The target is the U3 small nucleolar RNA-associated protein 6 homolog C-terminal domain-containing protein from Ostreidae.

Target sequence: RLQHLKPLSLGFYHLYIQLEKAQAKQKIKFLRTAYEDAVKEFGSSNPGIWIDYIRLESEHPDGNAESAAQIHFRALRRLEGEANEKFVTQHTLLQTGHIN

Starting minibinder sequence: SESEEEKDERLYRRAMAIQDEMTAIFARNGGPENINEEDFQRAKALFAELERLHTELKARAAARQ

Predicted starting complex, target first:
């Protein structure tokens, strides 16, 4: 039975992102692909993925501030209920430098 | 012979074991950014197998719709 495939897939994308971070080049193109795949599946329920994706665009040398803003708007529209509230809190802390 | 459900469980258990090992590899290196070369090569090899398993499990789940 594959009833627990979604938790397995979330774990898979977490490790995919970790491996891409480990590559010496850290090419932002591959990171963006990994984050887009993850939010396609978990973007309505997992605020942490969105926060990490925004941090990518804000902190990576090849990142883009406009892209970070668009990801923020996408997260606000996709996240539901308590996950949205957690996202707003975490994003506020990120913008004010409380989570470096 | 192995049923389809038994095969699904076997593939799932192997995928979980790989995820646990990769998690441990990254943890013992303090994250991915400073991973040593030997551990990085191991993680890459494990991920190649994990990706095949994940693709197969998703395909099998889709086939049962």
């Amino acid at each position: 039975r594959l009833q627990h495939l979604k938790p397995l897939s979330l774990g898979f994308y977490h490790l995919y992102i970790q491996l891409e971070k480990a590559q010496a080049k850290q090419k932002i193109k591959f990171l963006r692909t990994a984050y887009e795949d993850a939010v396609k599946e978990f973007g309505s329920s997992n605020p942490g993925i969105w926060i990490d994706y925004i941090r990518l665009e804000s902190e990576h040398p090849d990142g883009n501030a406009e892209s970070a803003a668009q990801i923020h708007f996408r997260a606000l529209r996709r996240l539901e209920g308590e996950a949205n509230e957690k996202f707003v809190t975490q994003h506020t802390l990120l913008q004010t430098g409380h989570i470096n | 012979s192995e049923s389809e459900e038994e095969k699904d469980e076997r593939l799932y258990r192997r995928a979980m074991a790989i995820q646990d090992e990769m998690t441990a590899i990254f943890a013992r290196n303090g994250g991915p950014e400073n991973i040593n070369e030997e551990d990085f090569q191991r993680a890459k090899a494990l991920f190649a197998e994990l990706e095949r398993l994940h693709t197969e499990l998703k395909a099998r789940a889709a086939a049962r719709q």

All structures and binding outcomes described here are computational predictions, and none comes from an experiment.

## Round 1: positions 26 and 33

The binder changes p.Phe26Tyr and p.Glu33Lys are computed to be strongly unfavorable, and the variant cannot be placed reliably on the target. In the starting baseline, Phe26 on helix 1 rests against target Leu15, Gln18 and Leu19, while loop residue Glu33 grazes target Lys21. A hydroxyl may be costly beside the leucines, and the new lysine may repel Lys21, but the two effects cannot be separated.

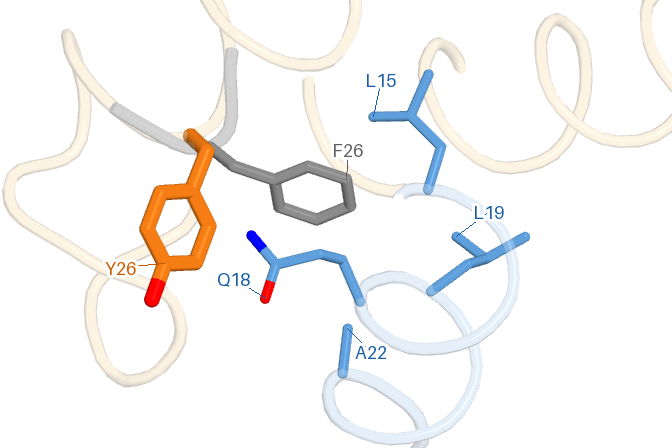
The change p.Phe26Tyr is overlaid on the earlier pose, with the old side chain gray, the new one orange, and target Leu15, Gln18, Leu19 and Ala22 blue. Only one of the repeated predictions is pictured each time, with dashes for its possible hydrogen bonds; the text goes by what most predictions agree on, which may be fewer bonds.

## Round 2: positions 26 and 64

Pairing p.Phe26Val with p.Arg64Glu is also computed to be very unfavorable, with no dependable model of the complex. Valine is hydrophobic but probably too short to span target Leu15, Gln18 and Leu19 as the ring does. Binder Arg64, at the end of helix 2, only brushes target Leu2, which makes position 26 the likelier cause.

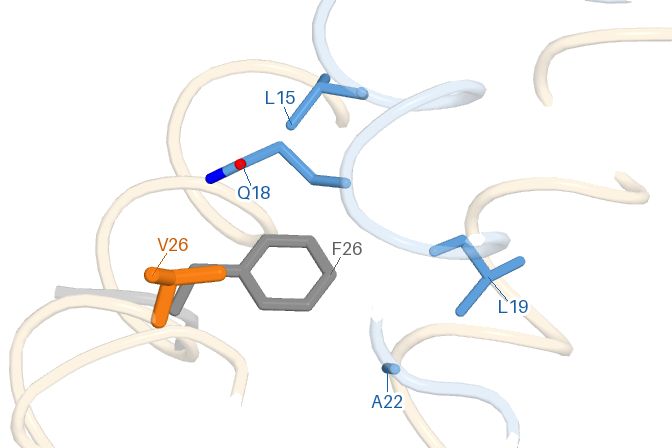
Target Leu15, Gln18, Leu19 and Ala22 surround p.Phe26Val, laid onto the earlier pose.

## Round 3: positions 12 and 64

Together, p.Tyr12Gln and p.Arg64Phe are computed to be roughly neutral, so the baseline stays. Binder Tyr12 on helix 1 lies against target His4 and Leu8. Glutamine keeps both, adds target Leu2 and hydrogen-bonds to the backbone of target Arg1 and His4. Binder Phe64 meets target Arg1 and binder His54 gains target Tyr13, but binder Lys58 leaves target Leu5. The gains may simply offset the lost ring and packing.

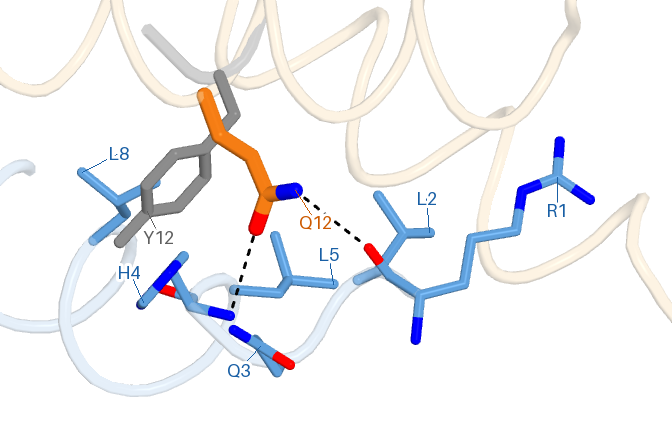
The change p.Tyr12Gln appears with target Arg1, Leu2, Gln3, His4, Leu5 and Leu8.

## Round 4: positions 40 and 51

On helix 2, p.Phe40Arg and p.Glu51Gln are computed to be favorable, and both enter the baseline. Binder Phe40 sits against target Leu19, Ala22 and Gln23, whereas arginine only skims the last two. Position 51 touches target Phe12 before and after. The contacts do not explain the gain, though a neutral amide may suit that aromatic neighbor better than a carboxylate.

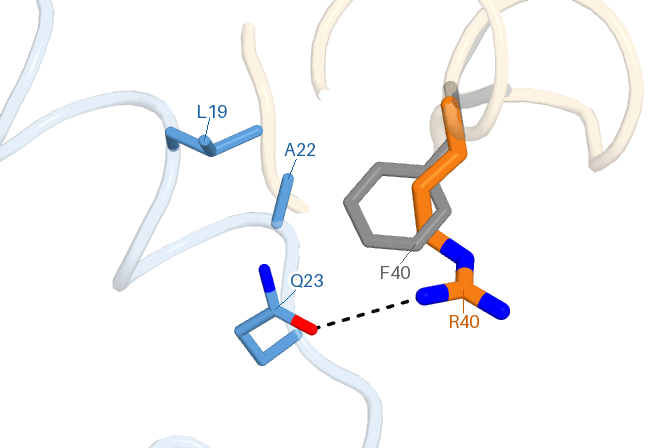
Target Leu19, Ala22 and Gln23 are drawn around p.Phe40Arg.

## Round 5: positions 40 and 50

The combination of p.Arg40Leu and p.Leu50Phe is computed to be unfavorable and is dropped. Binder Leu40 makes only glancing contact with target Leu19 and Ala22. On helix 2, Phe50 extends the leucine's contact with target Phe12 to Leu8 and Leu15. Other helix 2 residues gain contacts too, but binder Gln19 loses its hydrogen bond to the target Leu8 backbone, and binder Phe26 loses target Leu15. The larger ring may crowd helix 1.

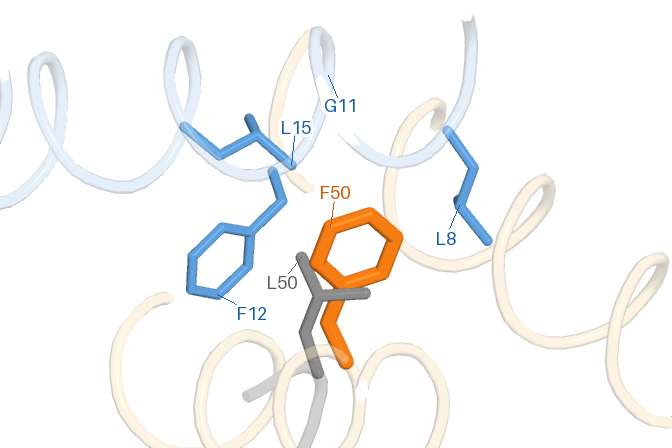
The change p.Leu50Phe is shown beside target Leu8, Gly11, Phe12 and Leu15.

## Round 6: positions 19 and 33

With p.Gln19Met and p.Glu33Asp, the design is computed to be favorable and becomes the baseline. On helix 1, methionine gives up glutamine's hydrogen bond to the target Leu8 backbone but stays against target Gly11 and Leu15, a nonpolar patch that plausibly prefers it. In the loop, Glu33 lightly touches target Lys21 and Gln26, while the shorter Asp33 hydrogen-bonds to that glutamine. Binder Ala61 also picks up target Leu2. Either change could carry the benefit.

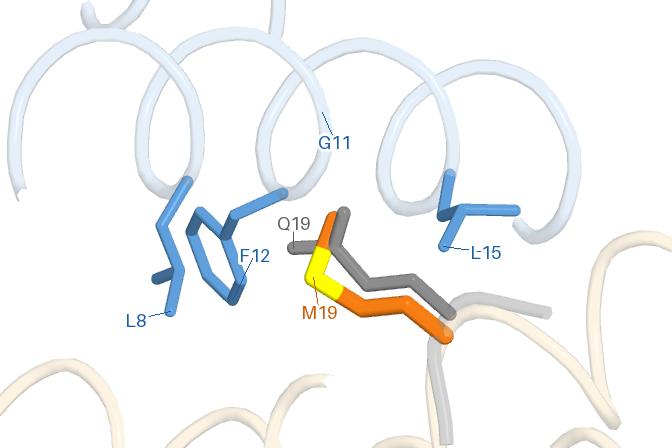
Target Leu8, Gly11, Phe12 and Leu15 frame p.Gln19Met.

## Round 7: positions 23 and 64

The changes p.Thr23Arg and p.Arg64Gln are computed to be favorable and are carried forward. On helix 1, Thr23 grazes target Leu15, and arginine adds only a faint touch on target Gly11. Position 64 remains at the fringe of target Leu2, and binder Lys58 loses its packing on target Leu5. These contacts leave the improvement unexplained.

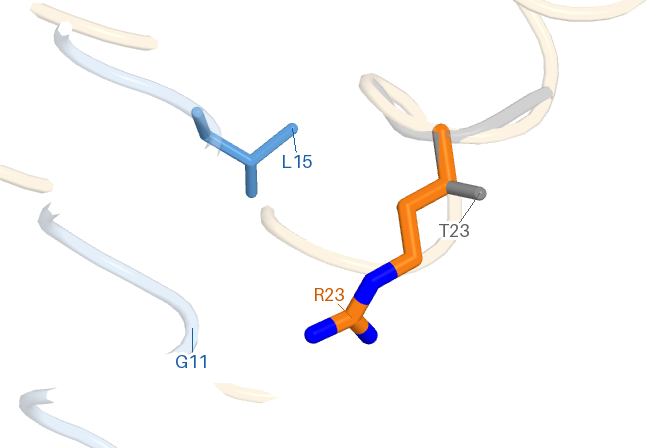
The change p.Thr23Arg is seen with target Gly11 and Leu15.

## Round 8: positions 40 and 58

Introducing p.Arg40Leu with p.Lys58Thr is computed to be strongly unfavorable. In this baseline, binder Arg40 hydrogen-bonds to the backbone of target Ala22, and Lys58 on helix 2 forms a salt bridge with target Glu41. Leucine lies against Ala22 but its side chain cannot donate that bond, and threonine has no stable target contact. Losing polar anchors at both ends of the helix probably accounts for the result.

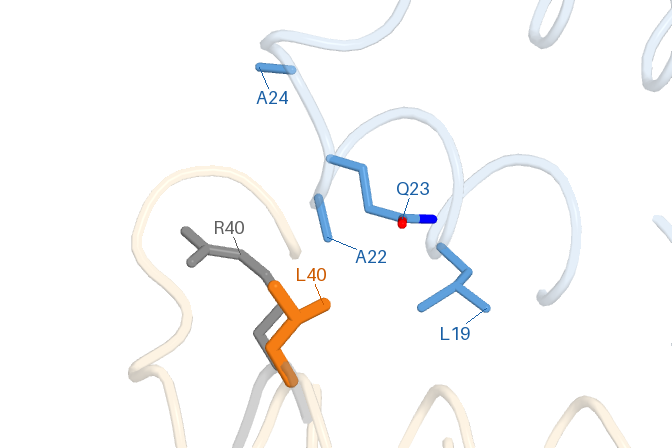
Target Leu19, Ala22, Gln23 and Ala24 accompany p.Arg40Leu.

## Round 9: positions 40 and 64

The pair p.Arg40Phe and p.Gln64Val is computed to be unfavorable by a wide margin. Phenylalanine regains target Leu19, Ala22 and Gln23 at the expense of the backbone hydrogen bond. Position 64 trades a light touch on target Leu2 for one on Arg1. Binder Ile35 and Leu57 also lose target Ala22 and Leu2, respectively. The added packing seems a poor substitute for what is lost.

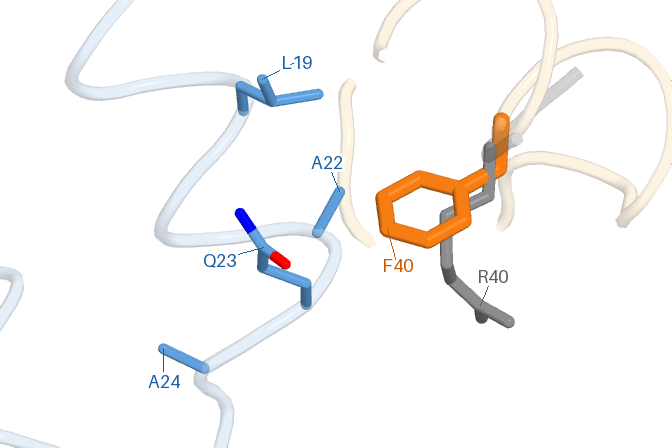
The change p.Arg40Phe is drawn with target Leu19, Ala22, Gln23 and Ala24.

## Round 10: positions 26 and 50

A variant carrying p.Phe26Arg and p.Leu50Ile is computed to be highly unfavorable and has no trustworthy bound arrangement. Arginine would bring a charge to where the ring covers target Leu15, Gln18 and Leu19. Isoleucine branches closer to the backbone than leucine and may fit target Phe12 less well. Either could disrupt the hydrophobic center of the interface.

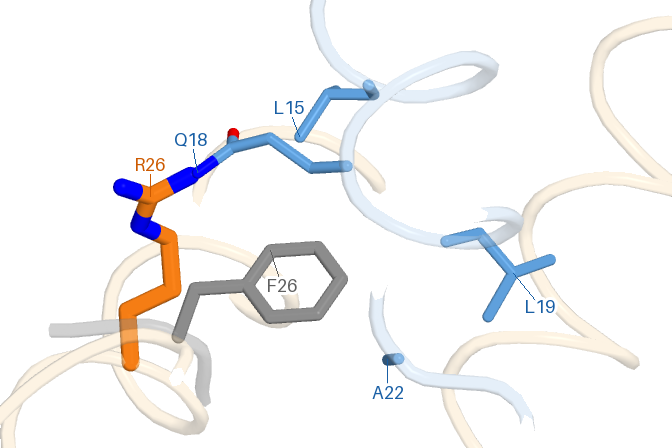
Laid onto the earlier pose, p.Phe26Arg appears with target Leu15, Gln18, Leu19 and Ala22.

## Round 11: positions 32 and 36

In the binder loop, p.Pro32Ile and p.Asn36Thr are computed to be favorable, and both join the baseline. Proline contacts target Gln18, Lys21 and Ala22, while isoleucine keeps only Lys21. Position 36 has no lasting target contact in either form. Binder Arg40, however, now also lies along target Gln23 and Ala24, which suggests that the altered loop seats it better.

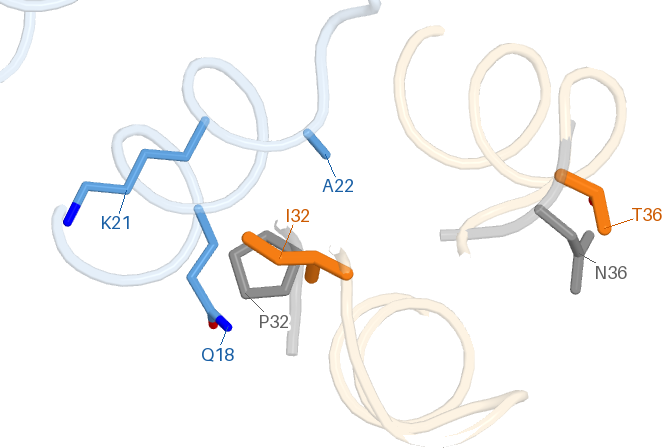
The changes p.Pro32Ile and p.Asn36Thr are shown with target Gln18, Lys21 and Ala22.

## Round 12: positions 32 and 40

Combining p.Ile32Ala with p.Arg40Phe is computed to be very unfavorable. Alanine retains target Lys21 and adds Ala22, and phenylalanine again covers target Leu19, Ala22 and Gln23. As in round 9, target Ala22 loses both its hydrogen bond from binder Arg40 and its contact with binder Ile35. The repetition points to position 40 without isolating it.

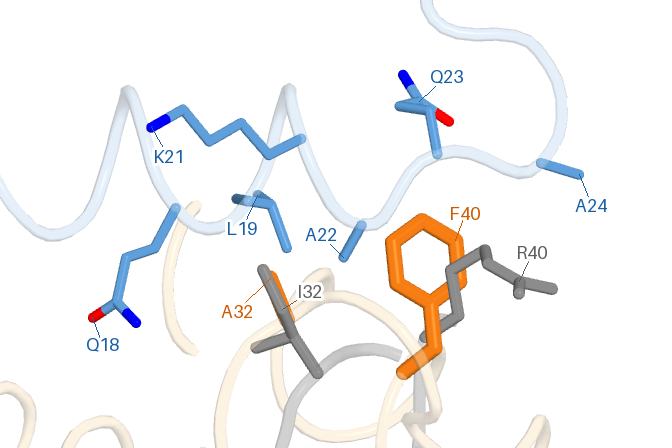
Target Gln18, Leu19, Lys21, Ala22, Gln23 and Ala24 surround p.Arg40Phe and p.Ile32Ala.

## Round 13: positions 5 and 22

On helix 1, p.Glu5Arg and p.Met22Tyr are computed to be strongly unfavorable. Position 5 loses its faint contact with target Arg1, perhaps through charge repulsion. Tyrosine keeps methionine's contact with target Leu15 and hydrogen-bonds to the backbone of target Leu15 and Leu19. Yet binder Phe26 loses both leucines, and binder Ile35 loses target Ala22. The new ring appears to displace packing worth more than its hydrogen bonds.

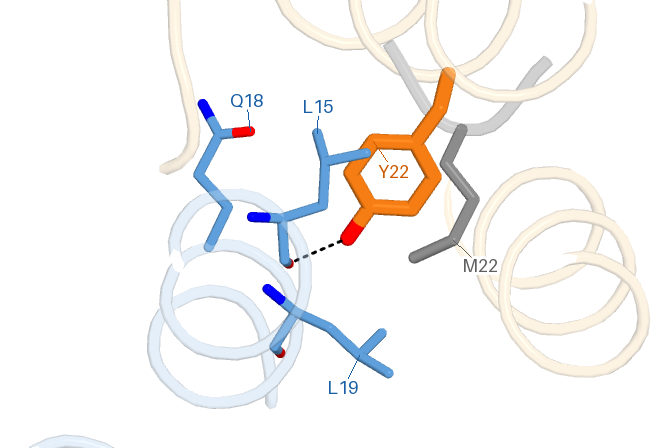
The change p.Met22Tyr appears beside target Leu15, Gln18 and Leu19.

## Round 14: positions 40 and 57

Making p.Arg40Met alongside p.Leu57Gln is computed to be highly unfavorable, leaving the binder's placement uncertain. Methionine is long and flexible but cannot reproduce arginine's hydrogen bond to target Ala22. On helix 2, Leu57 rests on target Leu2, where a polar amide is probably a poorer partner.

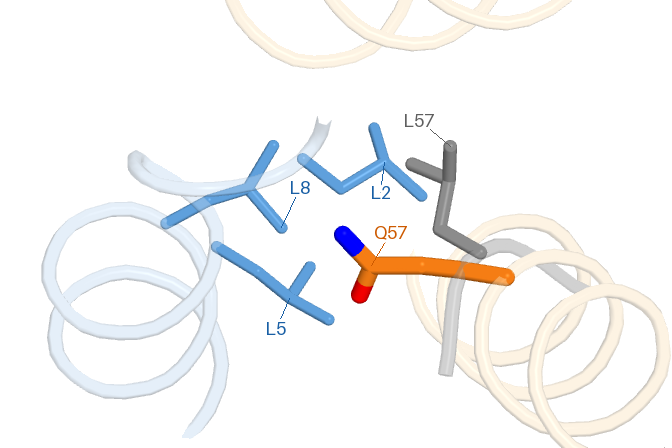
Target Leu2, Leu5 and Leu8 are drawn with p.Leu57Gln, overlaid on the earlier pose.

## Round 15: positions 23 and 32

The changes p.Arg23Met and p.Ile32Pro are computed to be unfavorable. Methionine still brushes target Leu15 but lacks arginine's slight contact with target Gly11. Proline recovers target Gln18 and Ala22 in addition to Lys21, so broader loop contact does not ensure a better prediction. The result agrees with rounds 7 and 11, though the contacts offer no clear cause.

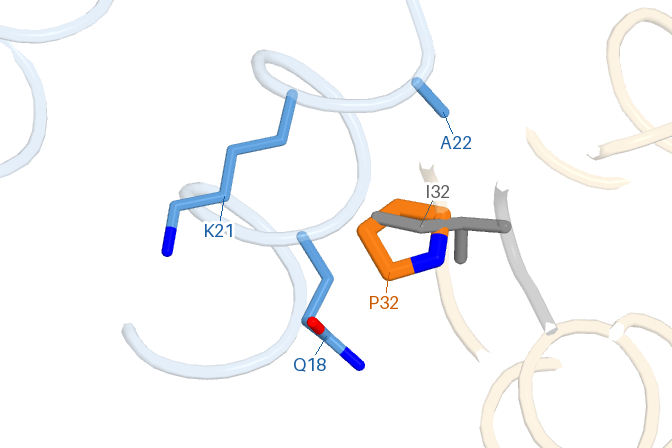
The change p.Ile32Pro is seen with target Gln18, Lys21 and Ala22.

## Round 16: positions 5 and 19

Together, p.Glu5Ser and p.Met19Phe are computed to be unfavorable by a large margin. Serine stays marginally in touch with target Arg1 but lacks the complementary charge. Binder Met19 by now contacts target Leu8, Gly11 and Leu15; phenylalanine keeps these and adds target Phe12, while binder His54 gains target Leu8. Lost contacts are not the explanation, but a rigid ring may fit here less comfortably than a flexible chain.

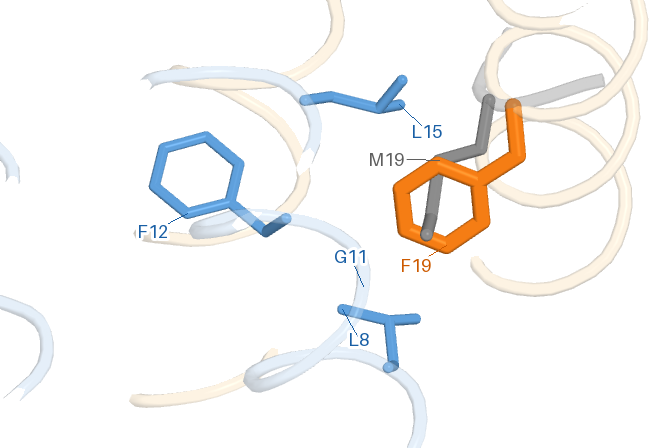
Target Leu8, Gly11, Phe12 and Leu15 surround p.Met19Phe.

## Round 17: positions 26 and 64

The pairing of p.Phe26Ser and p.Gln64Asp is computed to be strongly unfavorable, and no convincing complex emerges. Small, polar serine is unlikely to replace the ring against target Leu15, Gln18 and Leu19. Binder Gln64 only skims target Arg1 and Leu2, so suspicion again falls mainly on position 26.

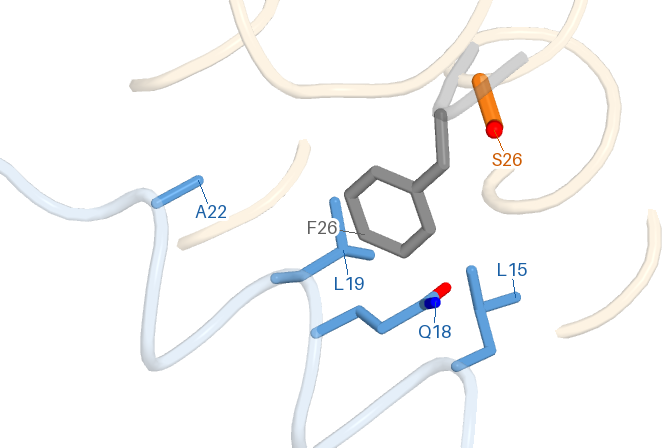
The change p.Phe26Ser is shown with target Leu15, Gln18, Leu19 and Ala22.

## Round 18: positions 19 and 40

With p.Met19Trp and p.Arg40Ile, the design is computed to be very unfavorable and cannot be positioned with confidence. Tryptophan may be too bulky for methionine's place against target Leu8, Gly11 and Leu15. Isoleucine cannot supply the hydrogen bond to target Ala22 and may not reach target Gln23 and Ala24.

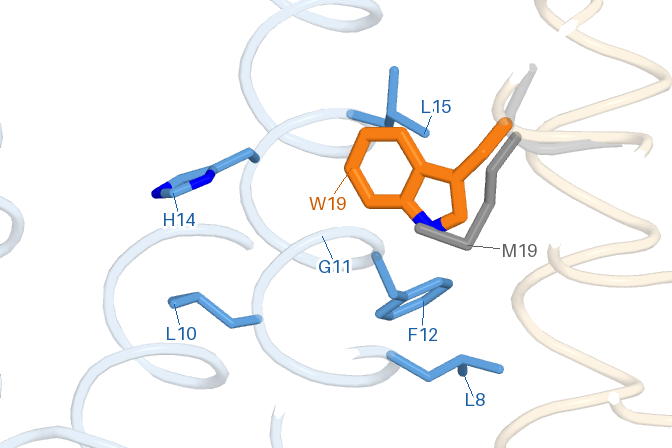
Overlaid on the earlier pose, p.Met19Trp appears with target Leu8, Leu10, Gly11, Phe12, His14 and Leu15.

## The resulting design

The best design is the baseline set in round 11, carrying p.Gln19Met, p.Thr23Arg, p.Pro32Ile, p.Glu33Asp, p.Asn36Thr, p.Phe40Arg, p.Glu51Gln and p.Arg64Gln. It is computed to be far more favorable than the start, and its interface is predicted with confidence.

Final sequence: SESEEEKDERLYRRAMAIMDEMRAIFARNGGIDNITEEDRQRAKALFAELQRLHTELKARAAAQQ

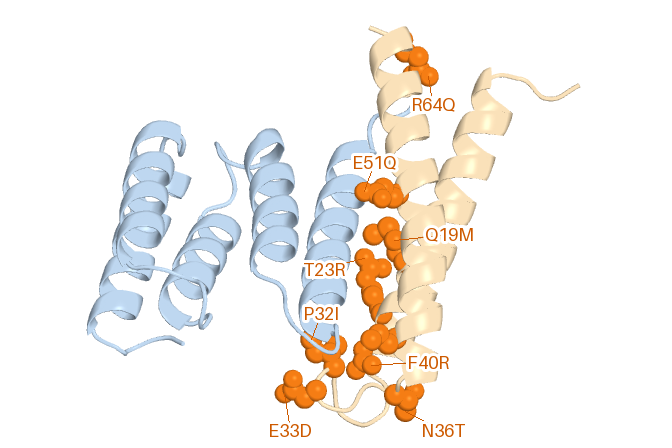
The whole final complex shows the target in pale blue and the binder in pale orange, with side chains that differ from the start as orange spheres.

## What the predictions favor

The predictions favor a hydrophobic center over target Leu8, Phe12, Leu15 and Leu19, supplied by binder Met19, Met22, Phe26, Phe47 and Leu50. Binder Tyr12 and Met16 help cover target Leu8, while binder Leu57 and Ala61 cover target Leu2. Polar anchors border this patch: binder Arg40 bonds to the target Ala22 backbone, binder His54 to target Ser9, and binder Lys58 to target Glu41.

Because the changes come in pairs, preferences at single positions are inferences. The best supported are phenylalanine at binder position 26 and arginine at 40, since every variant replacing either fares worse. Flexible methionines at 19 and 22 also appear preferred, as do, more tentatively, arginine at 23 and isoleucine at 32. The predictions argue against aromatic rings at 19, 22 or 50, small or more polar side chains at 26, and hydrophobic replacements at 40, even where these add contact with the target.